Designing a minibinder against a DUF4240 protein

The target was a DUF4240 domain-containing protein from Flammeovirga sp. SJP92, or possibly one domain of it. Its site was mostly helical, with a few adjoining loops, and mixed hydrophobic side chains with charged ones.

Target sequence: MIDWDQEDDDDQLLPLVEELSRNPESEIMEFDNILAEKLYELDGKEYAKNIDPEFAYGNPEGYFSMDLFLYTRCCVVANGKGFYENVLQNPTKMPKGYDYEPLLEVGFSSFHLKTKKSFDEYLDNRQMSVSWETYSNKSKW

The starting binder, of 80 residues: QSPEDDVLEQILELLIWMFGDEYGNDGDGDDDASAAKSAELLELLRAYFALREEAEDSDDEEIIEEIEAIRREILALLQQ

Co-folded model of the target and the binder:
């Protein structure tokens, strides 16, 4: 079970990994596709302008971090439907100074927990309709 | 409600949101007691979350009472 009160982000996601691993392999792998679609919808300059100011897009006093932007978007998804939909409609609500990179590992961690198969096997079978990488949603830049 | 039950609710809420109505549907004709309990739990959680969203816009006491009734059913099922 996930303990959201734990200090380590990896420990916080262990219960989610365990629960997801109770599903068929195809649904486990589909987690990354669904995650990528949600991250893709946030992949735009309107959202990137509103992350931690030190790393925000378009801040001349900072340095835009594509990786931090990705991890900040992960934080938005991890906080659930209400938070995600609020940020979609209100880009200024993007979290500042928060990231949640371990969310990107949940799909493989669950797949491995269930099947003991390798990361290469996971990638060989995973199908993603979009990329979650920063700048992938070109029309929003 | 125990802390473990709160965490399970949060996880299932996230997964139901992400996968939609299809979460937990493995396509198998699985009729053991564990599979039946899981399906019942998911149906109750979907109803619970939908009513909570409706209650954010309403002071309707009947909706609030229904939310509490479903919550008690969920907790009873988790303790079986």
């Amino acid at each position: 079970m996930i303990d959201w009160d734990q200090e380590d982000d990896d420990d916080q996601l262990l219960p989610l990994v365990e629960e997801l691993s109770r599903n068929p392999e195809s649904e486990i792998m589909e987690f990354d596709n669904i995650l990528a679609e949600k991250l893709y919808e946030l992949d735009g300059k309107e959202y990137a302008k509103n992350i931690d100011p030190e790393f925000a897009y378009g801040n001349p006093e900072g340095y835009f971090s594509m990786d931090l932007f990705l991890y900040t978007r992960c934080c938005v998804v991890a906080n659930g439907k209400g938070f995600y939909e609020n940020v979609l409609q209100n880009p200024t609500k993007m979290p500042k100074g928060y990231d949640y990179e371990p969310l990107l590992e949940v799909g493989f961690s669950s797949f491995h927990l269930k099947t003991k198969k390798s990361f290469d096997e996971y990638l060989d079978n995973r199908q993603m309709s979009v990329s979650w990488e920063t700048y992938s949603n070109k029309s929003k830049w | 409600q125990s802390p473990e039950d709160d965490v399970l609710e949060q996880i299932l809420e996230l997964l139901i949101w992400m996968f939609g109505d299809e979460y937990g549907n493995d396509g198998d004709g699985d009729d053991d007691a564990s599979a039946a309990k899981s399906a019942e739990l998911l149906e109750l959680l979907r109803a619970y979350f939908a009513l909570r969203e409706e209650a954010e816009d309403s002071d309707d006491e009947e909706i609030i009472e229904e939310i509490e009734a479903i919550r008690r059913e969920i907790l009873a099922l988790l303790q079986q």

All structures and outcomes below are a structural model's predictions, unverified by measurement.

The starting binder met the target mainly through its first helix. Binder Val7, Ile11 and Leu15 lay along target Pro15, Leu16 and Glu19, while binder Met18 and Phe19 covered target Phe31 and Ile34, and binder Trp17 reached target Tyr84. This design was the first running best, and each variant was made from, and compared with, the running best of the moment. Mutations are always in the binder.

The variant with Glu13 to Gln and Ala35 to Thr was predicted to be less able to bind the target. Neither original residue, in the first and second helices respectively, had made a steady contact. The variant could not be placed reliably on the target, and the contacts offered no explanation.

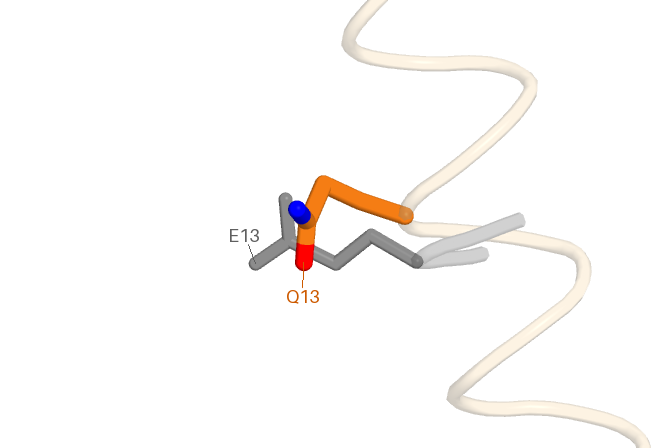
Glu13 to Gln, with no target residue near enough to draw; close-ups show the old side chain in gray, the new in orange and target residues in blue. Throughout, dashed lines are the polar contacts of just the one model drawn; the text follows the consensus of the predictions, so the two can differ.

Ile11 to Leu with Tyr23 to Phe amounted to a predicted downgrade to binding. Ile11 had rested against target Pro15, Leu16 and Glu19, and Tyr23 had hydrogen-bonded to target Glu19 and Asn23. No dependable binding arrangement emerged. Phenylalanine lacks tyrosine's hydroxyl, so lost hydrogen bonding was one plausible cause.

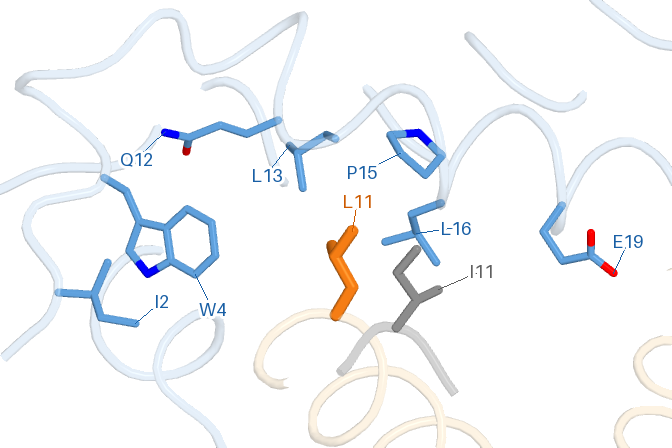
Ile11 to Leu, with target Pro15, Leu16 and Glu19.

For Val7 to Pro with Ile11 to Met, the model indicated impaired binding. Both original residues had touched target Pro15, and the variant's position was uncertain. Proline cannot donate a backbone hydrogen bond and may have disturbed the first helix, though the flexible methionine could also have fitted poorly.

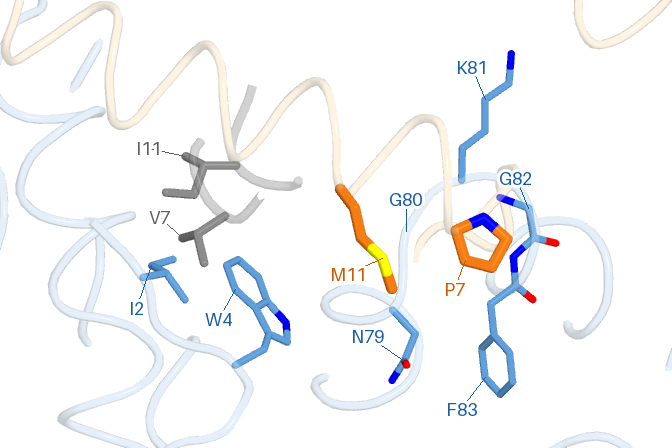
Val7 to Pro and Ile11 to Met, overlaid on the earlier design's position, with target Ile2, Trp4 and Asn79.

The variant combining Val7 to His, Trp17 to Tyr and Glu22 to Tyr was expected to bind less well. Trp17 had spread across target Lys38, Val77, Gly80, Lys81 and Tyr84, whereas Glu22 only grazed target Glu27. The model could not settle on a complex. A smaller ring may have covered Trp17's patch less well, but no mutation was tested alone.

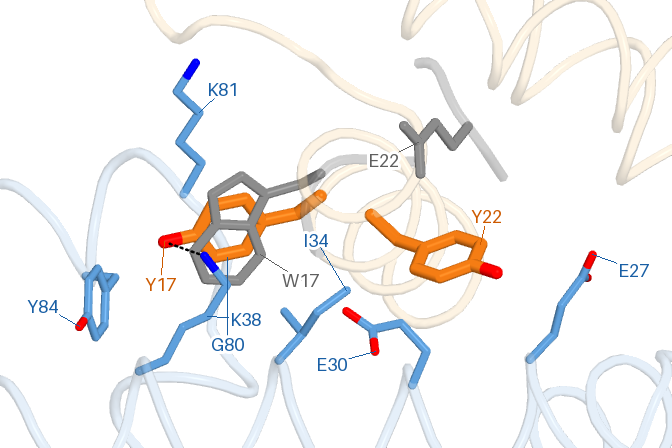
Trp17 to Tyr and Glu22 to Tyr, with target Glu27, Glu30, Lys38 and Tyr84.

Met18 to Leu, Lys37 to Arg and Leu41 to Phe together made a predicted upgrade to binding. Leu18 kept methionine's contacts with target Phe31, Ile34 and Lys38 but gave up Leu35 and Val77. In the second helix, positions 37 and 41 had made no steady contact. Now Arg37 formed a salt bridge with target Glu19, despite lying near the like-charged target Arg22, and Phe41 leaned against the same glutamate.

The binder also shifted, and its Gln10 hydrogen-bonded to the backbone of target Ala78. Recruiting the second helix probably helped, although the credit belonged to the set. All three mutations were carried forward in the new running best.

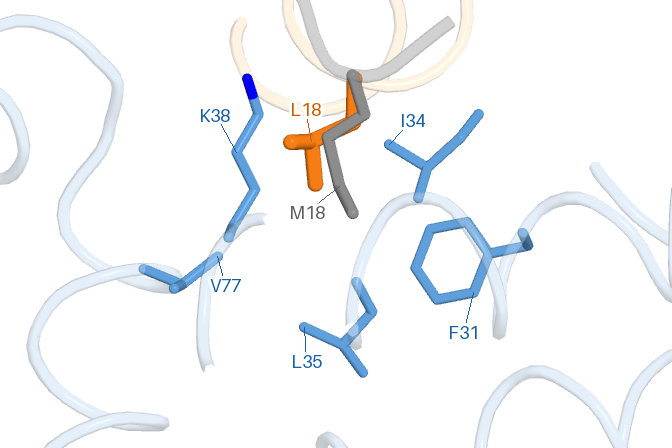
Met18 to Leu, with target Phe31, Ile34, Leu35, Lys38 and Val77.

With Ile11 to Lys, Asp26 to Asn and Phe41 to Leu, modelled binding was severely impaired. The variant had no reliable placement. Neutralizing loop residue Asp26 should have eased repulsion from target Glu27. However, lysine put a charge where Ile11 had met the hydrophobic target Pro15 and Leu16, and the ring against target Glu19 was gone; either might have outweighed that relief.

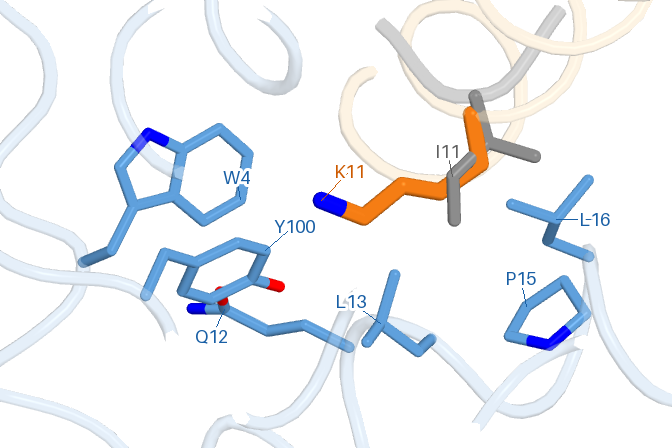
Ile11 to Lys, with target Pro15 and Leu16.

The variant with Glu22 to Lys, Gly24 to Glu and Arg37 to Lys was predicted to be far less able to bind. Binder Glu22 had lain against target Glu30, so a positive charge there looked reasonable, and Gly24 had no steady partner. Yet no trustworthy complex formed. Lysine may have been a poor substitute for arginine, whose broad guanidinium group had paired with target Glu19.

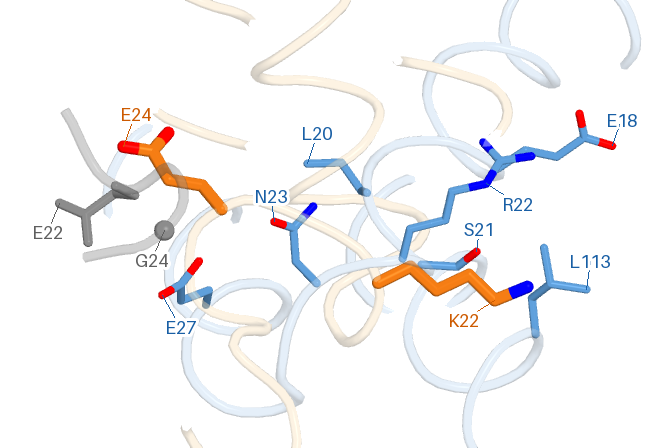
Glu22 to Lys and Gly24 to Glu, overlaid on the earlier design's position, with target Arg22, Asn23 and Glu27.

Glu13 to Gln with Leu78 to Met counted as an upgrade to computed binding. Position 13 still had no steady contact. In the third helix, Met78 kept leucine's backbone hydrogen bond to target Arg22 and also reached target Pro15 and Glu19, suggesting that a longer, unbranched side chain suited that surface. Elsewhere, binder Ser34 gained a hydrogen bond to target Lys114. Both mutations entered the running best, so Gln13, seen earlier in a weaker variant, was not always a liability.

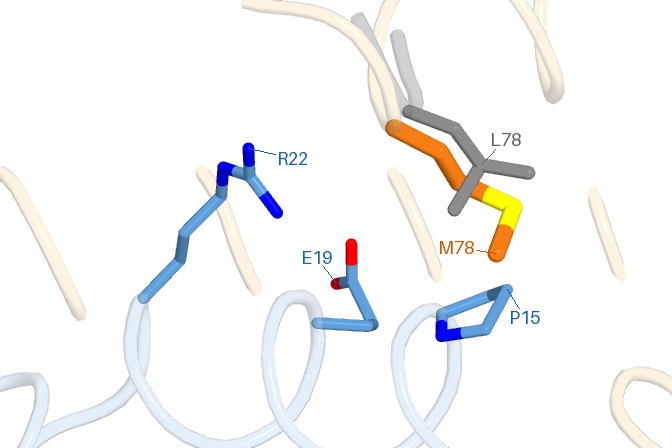
Leu78 to Met, with target Pro15, Glu19 and Arg22.

For Phe41 to Ile with Met78 to Thr, the prediction was greatly impaired binding. Both original side chains had touched target Glu19, and the variant could not be positioned with confidence. The replacements were shorter and branched near the backbone, so they may have fallen short of the target or strained their helices.

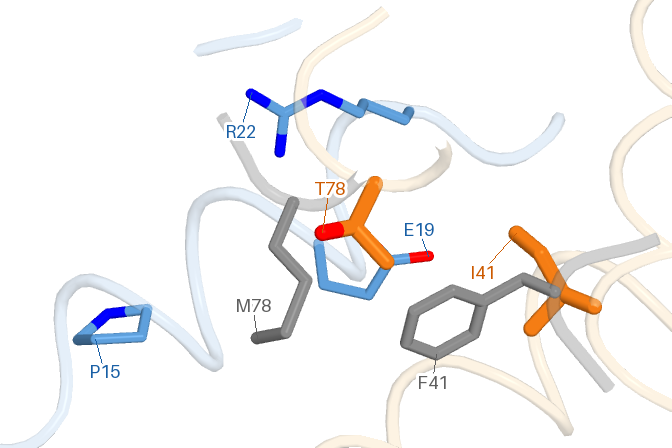
Phe41 to Ile and Met78 to Thr, overlaid on the earlier design's position, with target Pro15, Glu19 and Arg22.

The variant with Asp6 to Ala, Leu14 to Ile and Trp17 to Phe was predicted to be about as able to bind as the running best. Ala6 lost a marginal contact with target Ile2, and Phe17 met the same residues as tryptophan. Ile14 added target Leu16, Phe31 and Leu103 to leucine's contact with Ala78, while binder Gln10 left target Ile2 and Trp4. Gains and losses may have cancelled, and nothing was carried forward.

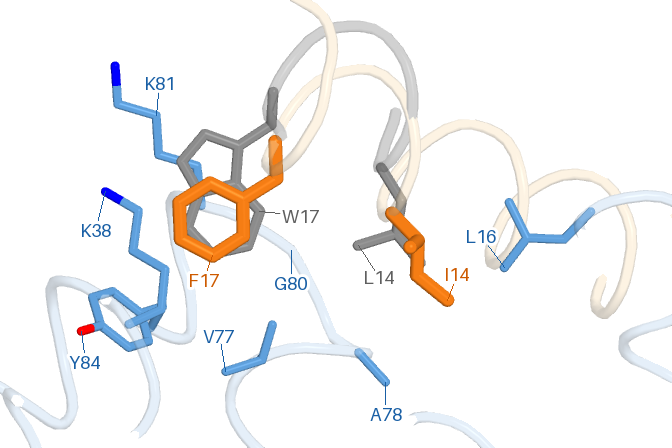
Leu14 to Ile and Trp17 to Phe, with target Leu16, Val77, Ala78 and Tyr84.

Asp6 to Thr with Leu77 to Trp was a predicted downgrade. Thr6 made firmer contact with target Ile2, but in the third helix Trp77 lost leucine's light touch on target Arg22 and found no steady partner. Binder Gln10 gained a hydrogen bond to the backbone of target Asn79, while binder Ser34 lost its bond to target Lys114. The added bulk apparently bought nothing at the interface.

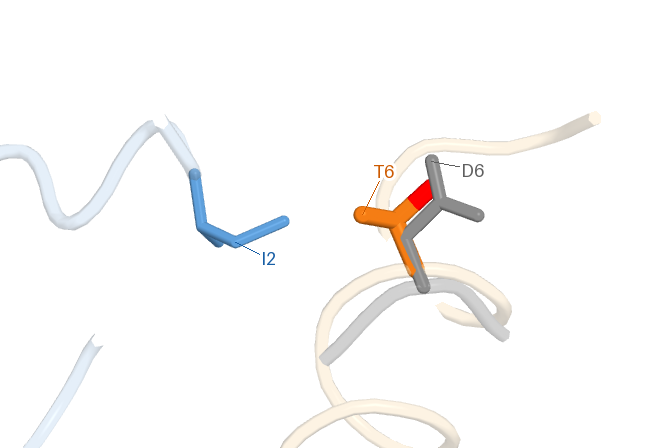
Asp6 to Thr, with target Ile2.

For Asp30 to Glu with Ser38 to Ala, the model indicated improved binding. In the binder's loop, the longer Glu30 reached target Pro24, where aspartate had made no steady contact. Ala38 gave up serine's hydrogen bond to target Asn23, and binder Ser34 lost its target contacts, but binder Tyr23 regained its hydrogen bond to target Glu19. Alanine favors helices and may have steadied the second one. The pair was carried into the running best.

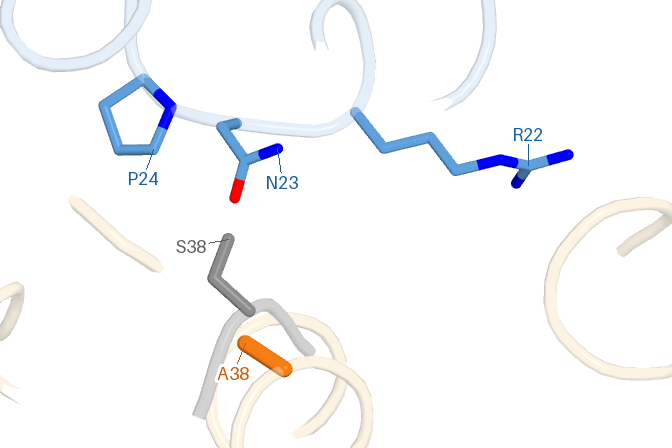
Ser38 to Ala, with target Arg22, Asn23 and Pro24.

The variant with Pro3 to Val and Ala33 to Pro was expected to be less able to bind. Pro3 had only brushed target Gln6, and neither new residue made a steady contact. Binder Glu30 lost target Pro24, and binder Gln80 lost its backbone hydrogen bond to target Arg22. The harm seemed indirect, perhaps from proline altering the start of the second helix.

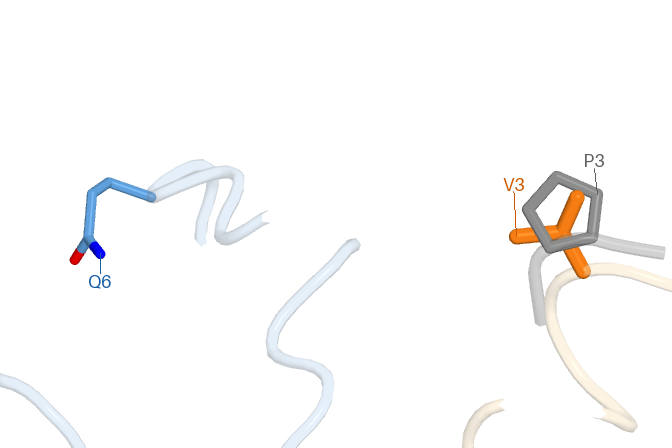
Pro3 to Val, with target Gln6.

Leu18 to Phe with Glu22 to Gln came out as a downgrade to modelled binding. Phe18 reached additional residues, target Leu35 and Val77, and Gln22 removed the repulsion from target Glu27 and Glu30. However, glutamine barely reached the target, whereas glutamate had lain against both of those residues and Ile34. Binder Leu14 also lost target Ala78, so the larger ring may have nudged the helix aside.

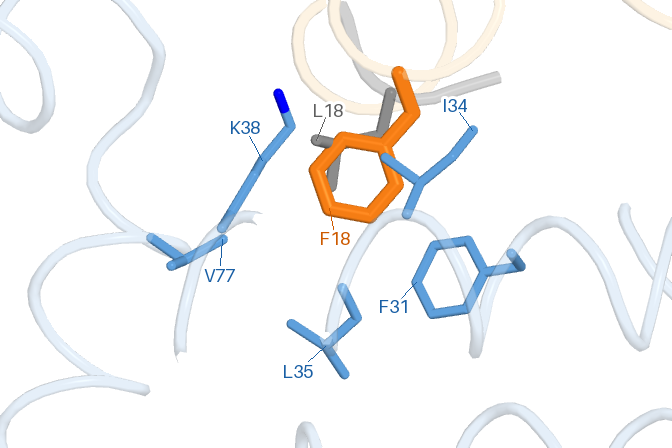
Leu18 to Phe, with target Phe31, Ile34, Leu35 and Val77.

With Glu22 to Ala, Arg37 to His and Met78 to Tyr, predicted binding was sharply impaired. No credible placement was found. Alanine lacked glutamate's reach, the shorter and mostly neutral histidine was unlikely to keep the salt bridge to target Glu19, and tyrosine put a rigid ring where methionine had met target Pro15. Any of these could have contributed.

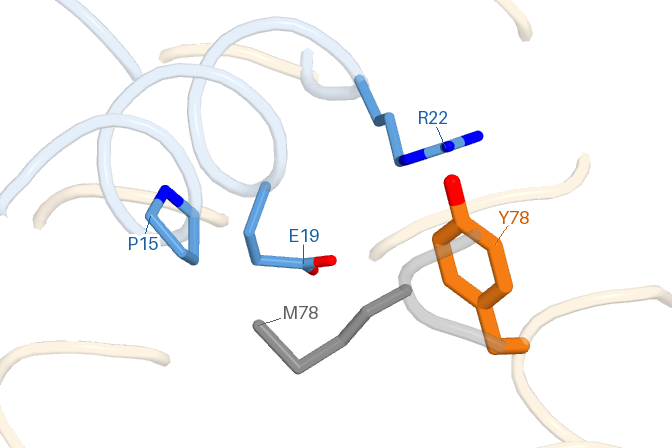
Met78 to Tyr, overlaid on the earlier design's position, with target Pro15, Glu19 and Arg22.

The variant with Trp17 to Phe and Glu22 to Tyr was predicted to bind less well. Both new rings kept their predecessors' partners, and Tyr22 removed the like-charge pairing. Nearer the start of the helix, though, binder Val7 and Gln10 left target Trp4, and Gln10 moved from target Ile2 to hydrogen-bond with target Tyr100. Changes in the middle of a helix could apparently be felt turns away.

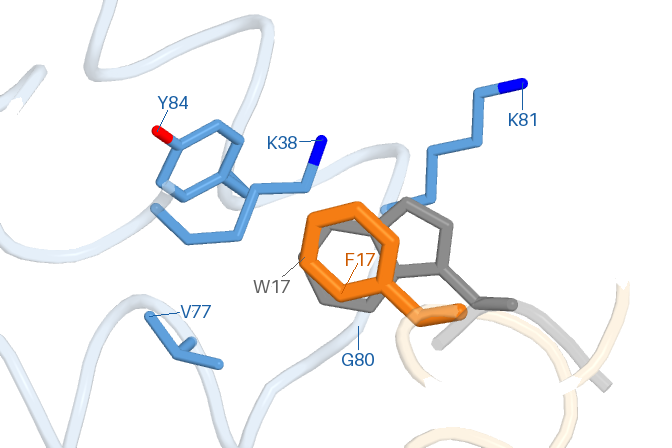
Trp17 to Phe, with target Lys38, Val77, Gly80, Lys81 and Tyr84.

Trp17 to Phe with Ala35 to Thr was a large predicted downgrade. Phe17 again met the same patch, and Thr35 merely skimmed target Pro24. Binder Val7 lost target Trp4, binder Leu18 traded target Lys38 for Val77, and binder Asp26 approached the like-charged target Glu27. These small rearrangements did not fully explain so large a drop.

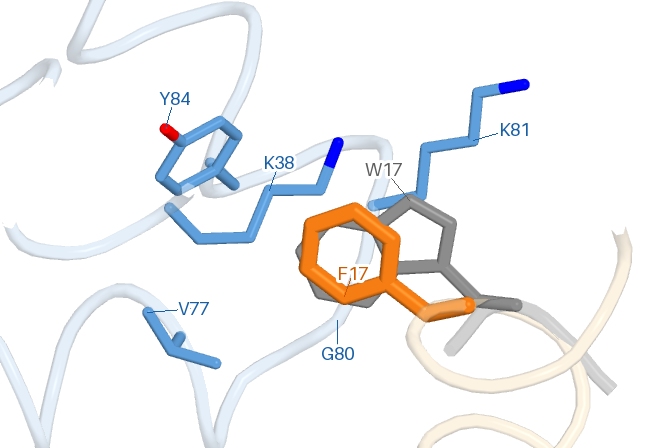
Trp17 to Phe, beside target Lys38, Val77 and Tyr84.

For Asp6 to Ala with Trp17 to Phe, the model gave strongly impaired binding. Phe17 kept tryptophan's partners, but Ala6 lost its slight contact with target Ile2, binder Val7 and Gln10 left target Trp4, and Gln10 also left Ile2. The same pair had been roughly neutral when accompanied by Leu14 to Ile. Isoleucine may have compensated for a smaller ring, although the running best had also changed since then.

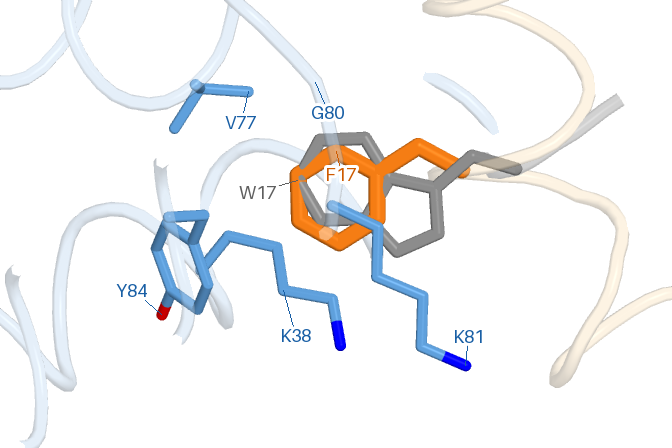
Trp17 to Phe, near target Val77, Gly80, Lys81 and Tyr84.

The variant with Phe19 to Leu, Arg37 to Lys and Gln80 to Ser was predicted to be much less able to bind. Binder Phe19 had touched target Leu20, Asn23, Glu27 and Phe31, and leucine retained only Phe31. Lys37 made no steady contact, forfeiting the salt bridge to target Glu19, and the terminal Ser80 lost the backbone hydrogen bond to target Arg22. Each loss plausibly mattered, and keeping a positive charge at position 37 had not preserved its interaction.

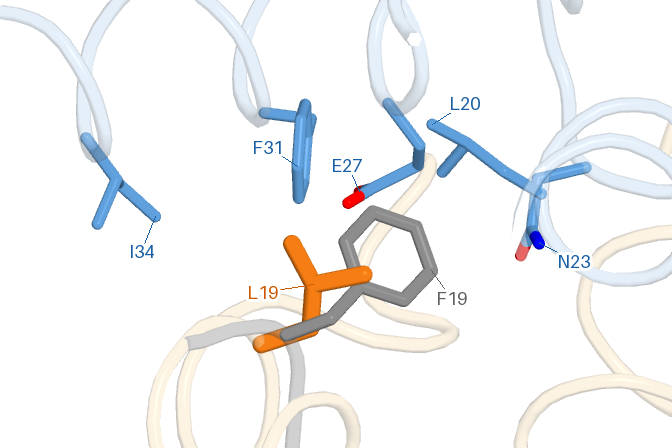
Phe19 to Leu, with target Leu20, Asn23, Glu27 and Phe31.

The best design overall carried Glu13 to Gln, Met18 to Leu, Asp30 to Glu, Lys37 to Arg, Ser38 to Ala, Leu41 to Phe and Leu78 to Met. It was predicted to bind far better than the starting design, with a confidently modelled interface.

Final sequence: QSPEDDVLEQILQLLIWLFGDEYGNDGDGEDDASAARAAEFLELLRAYFALREEAEDSDDEEIIEEIEAIRREILALMQQ

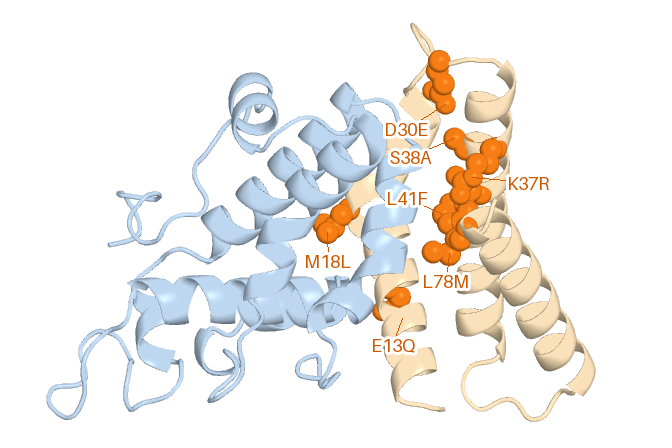
The whole final complex, with the target pale blue, the binder pale orange and side chains that differ from the start as orange spheres.

The predictions favored a first helix with a hydrophobic face: binder Val7 at target Trp4, Ile11 and Leu15 at target Leu16, and Leu18 and the aromatic Phe19 at target Phe31. They favored a large ring, tryptophan, at binder position 17 for the patch around target Val77 and Tyr84, with binder Gln10 hydrogen-bonding to the backbone of target Ala78 and Asn79. Around target Glu19, the preferred binder offered a salt bridge from Arg37, a hydrogen bond from Tyr23 and a ring from Phe41. Its long, flexible Met78 reached target Pro15, its Glu30 reached target Pro24, and its backbone at positions 78 and 80 engaged target Arg22.

Because mutations always came in groups, the cautions were inferences. The predictions disfavored charge at binder position 11, smaller side chains at 17, 19, 41 and 78, lysine or histidine at 37, and new prolines in the helices. They also gave no support to replacing binder Glu22, despite its acidic neighbors on the target: every variant that did so was predicted to bind worse.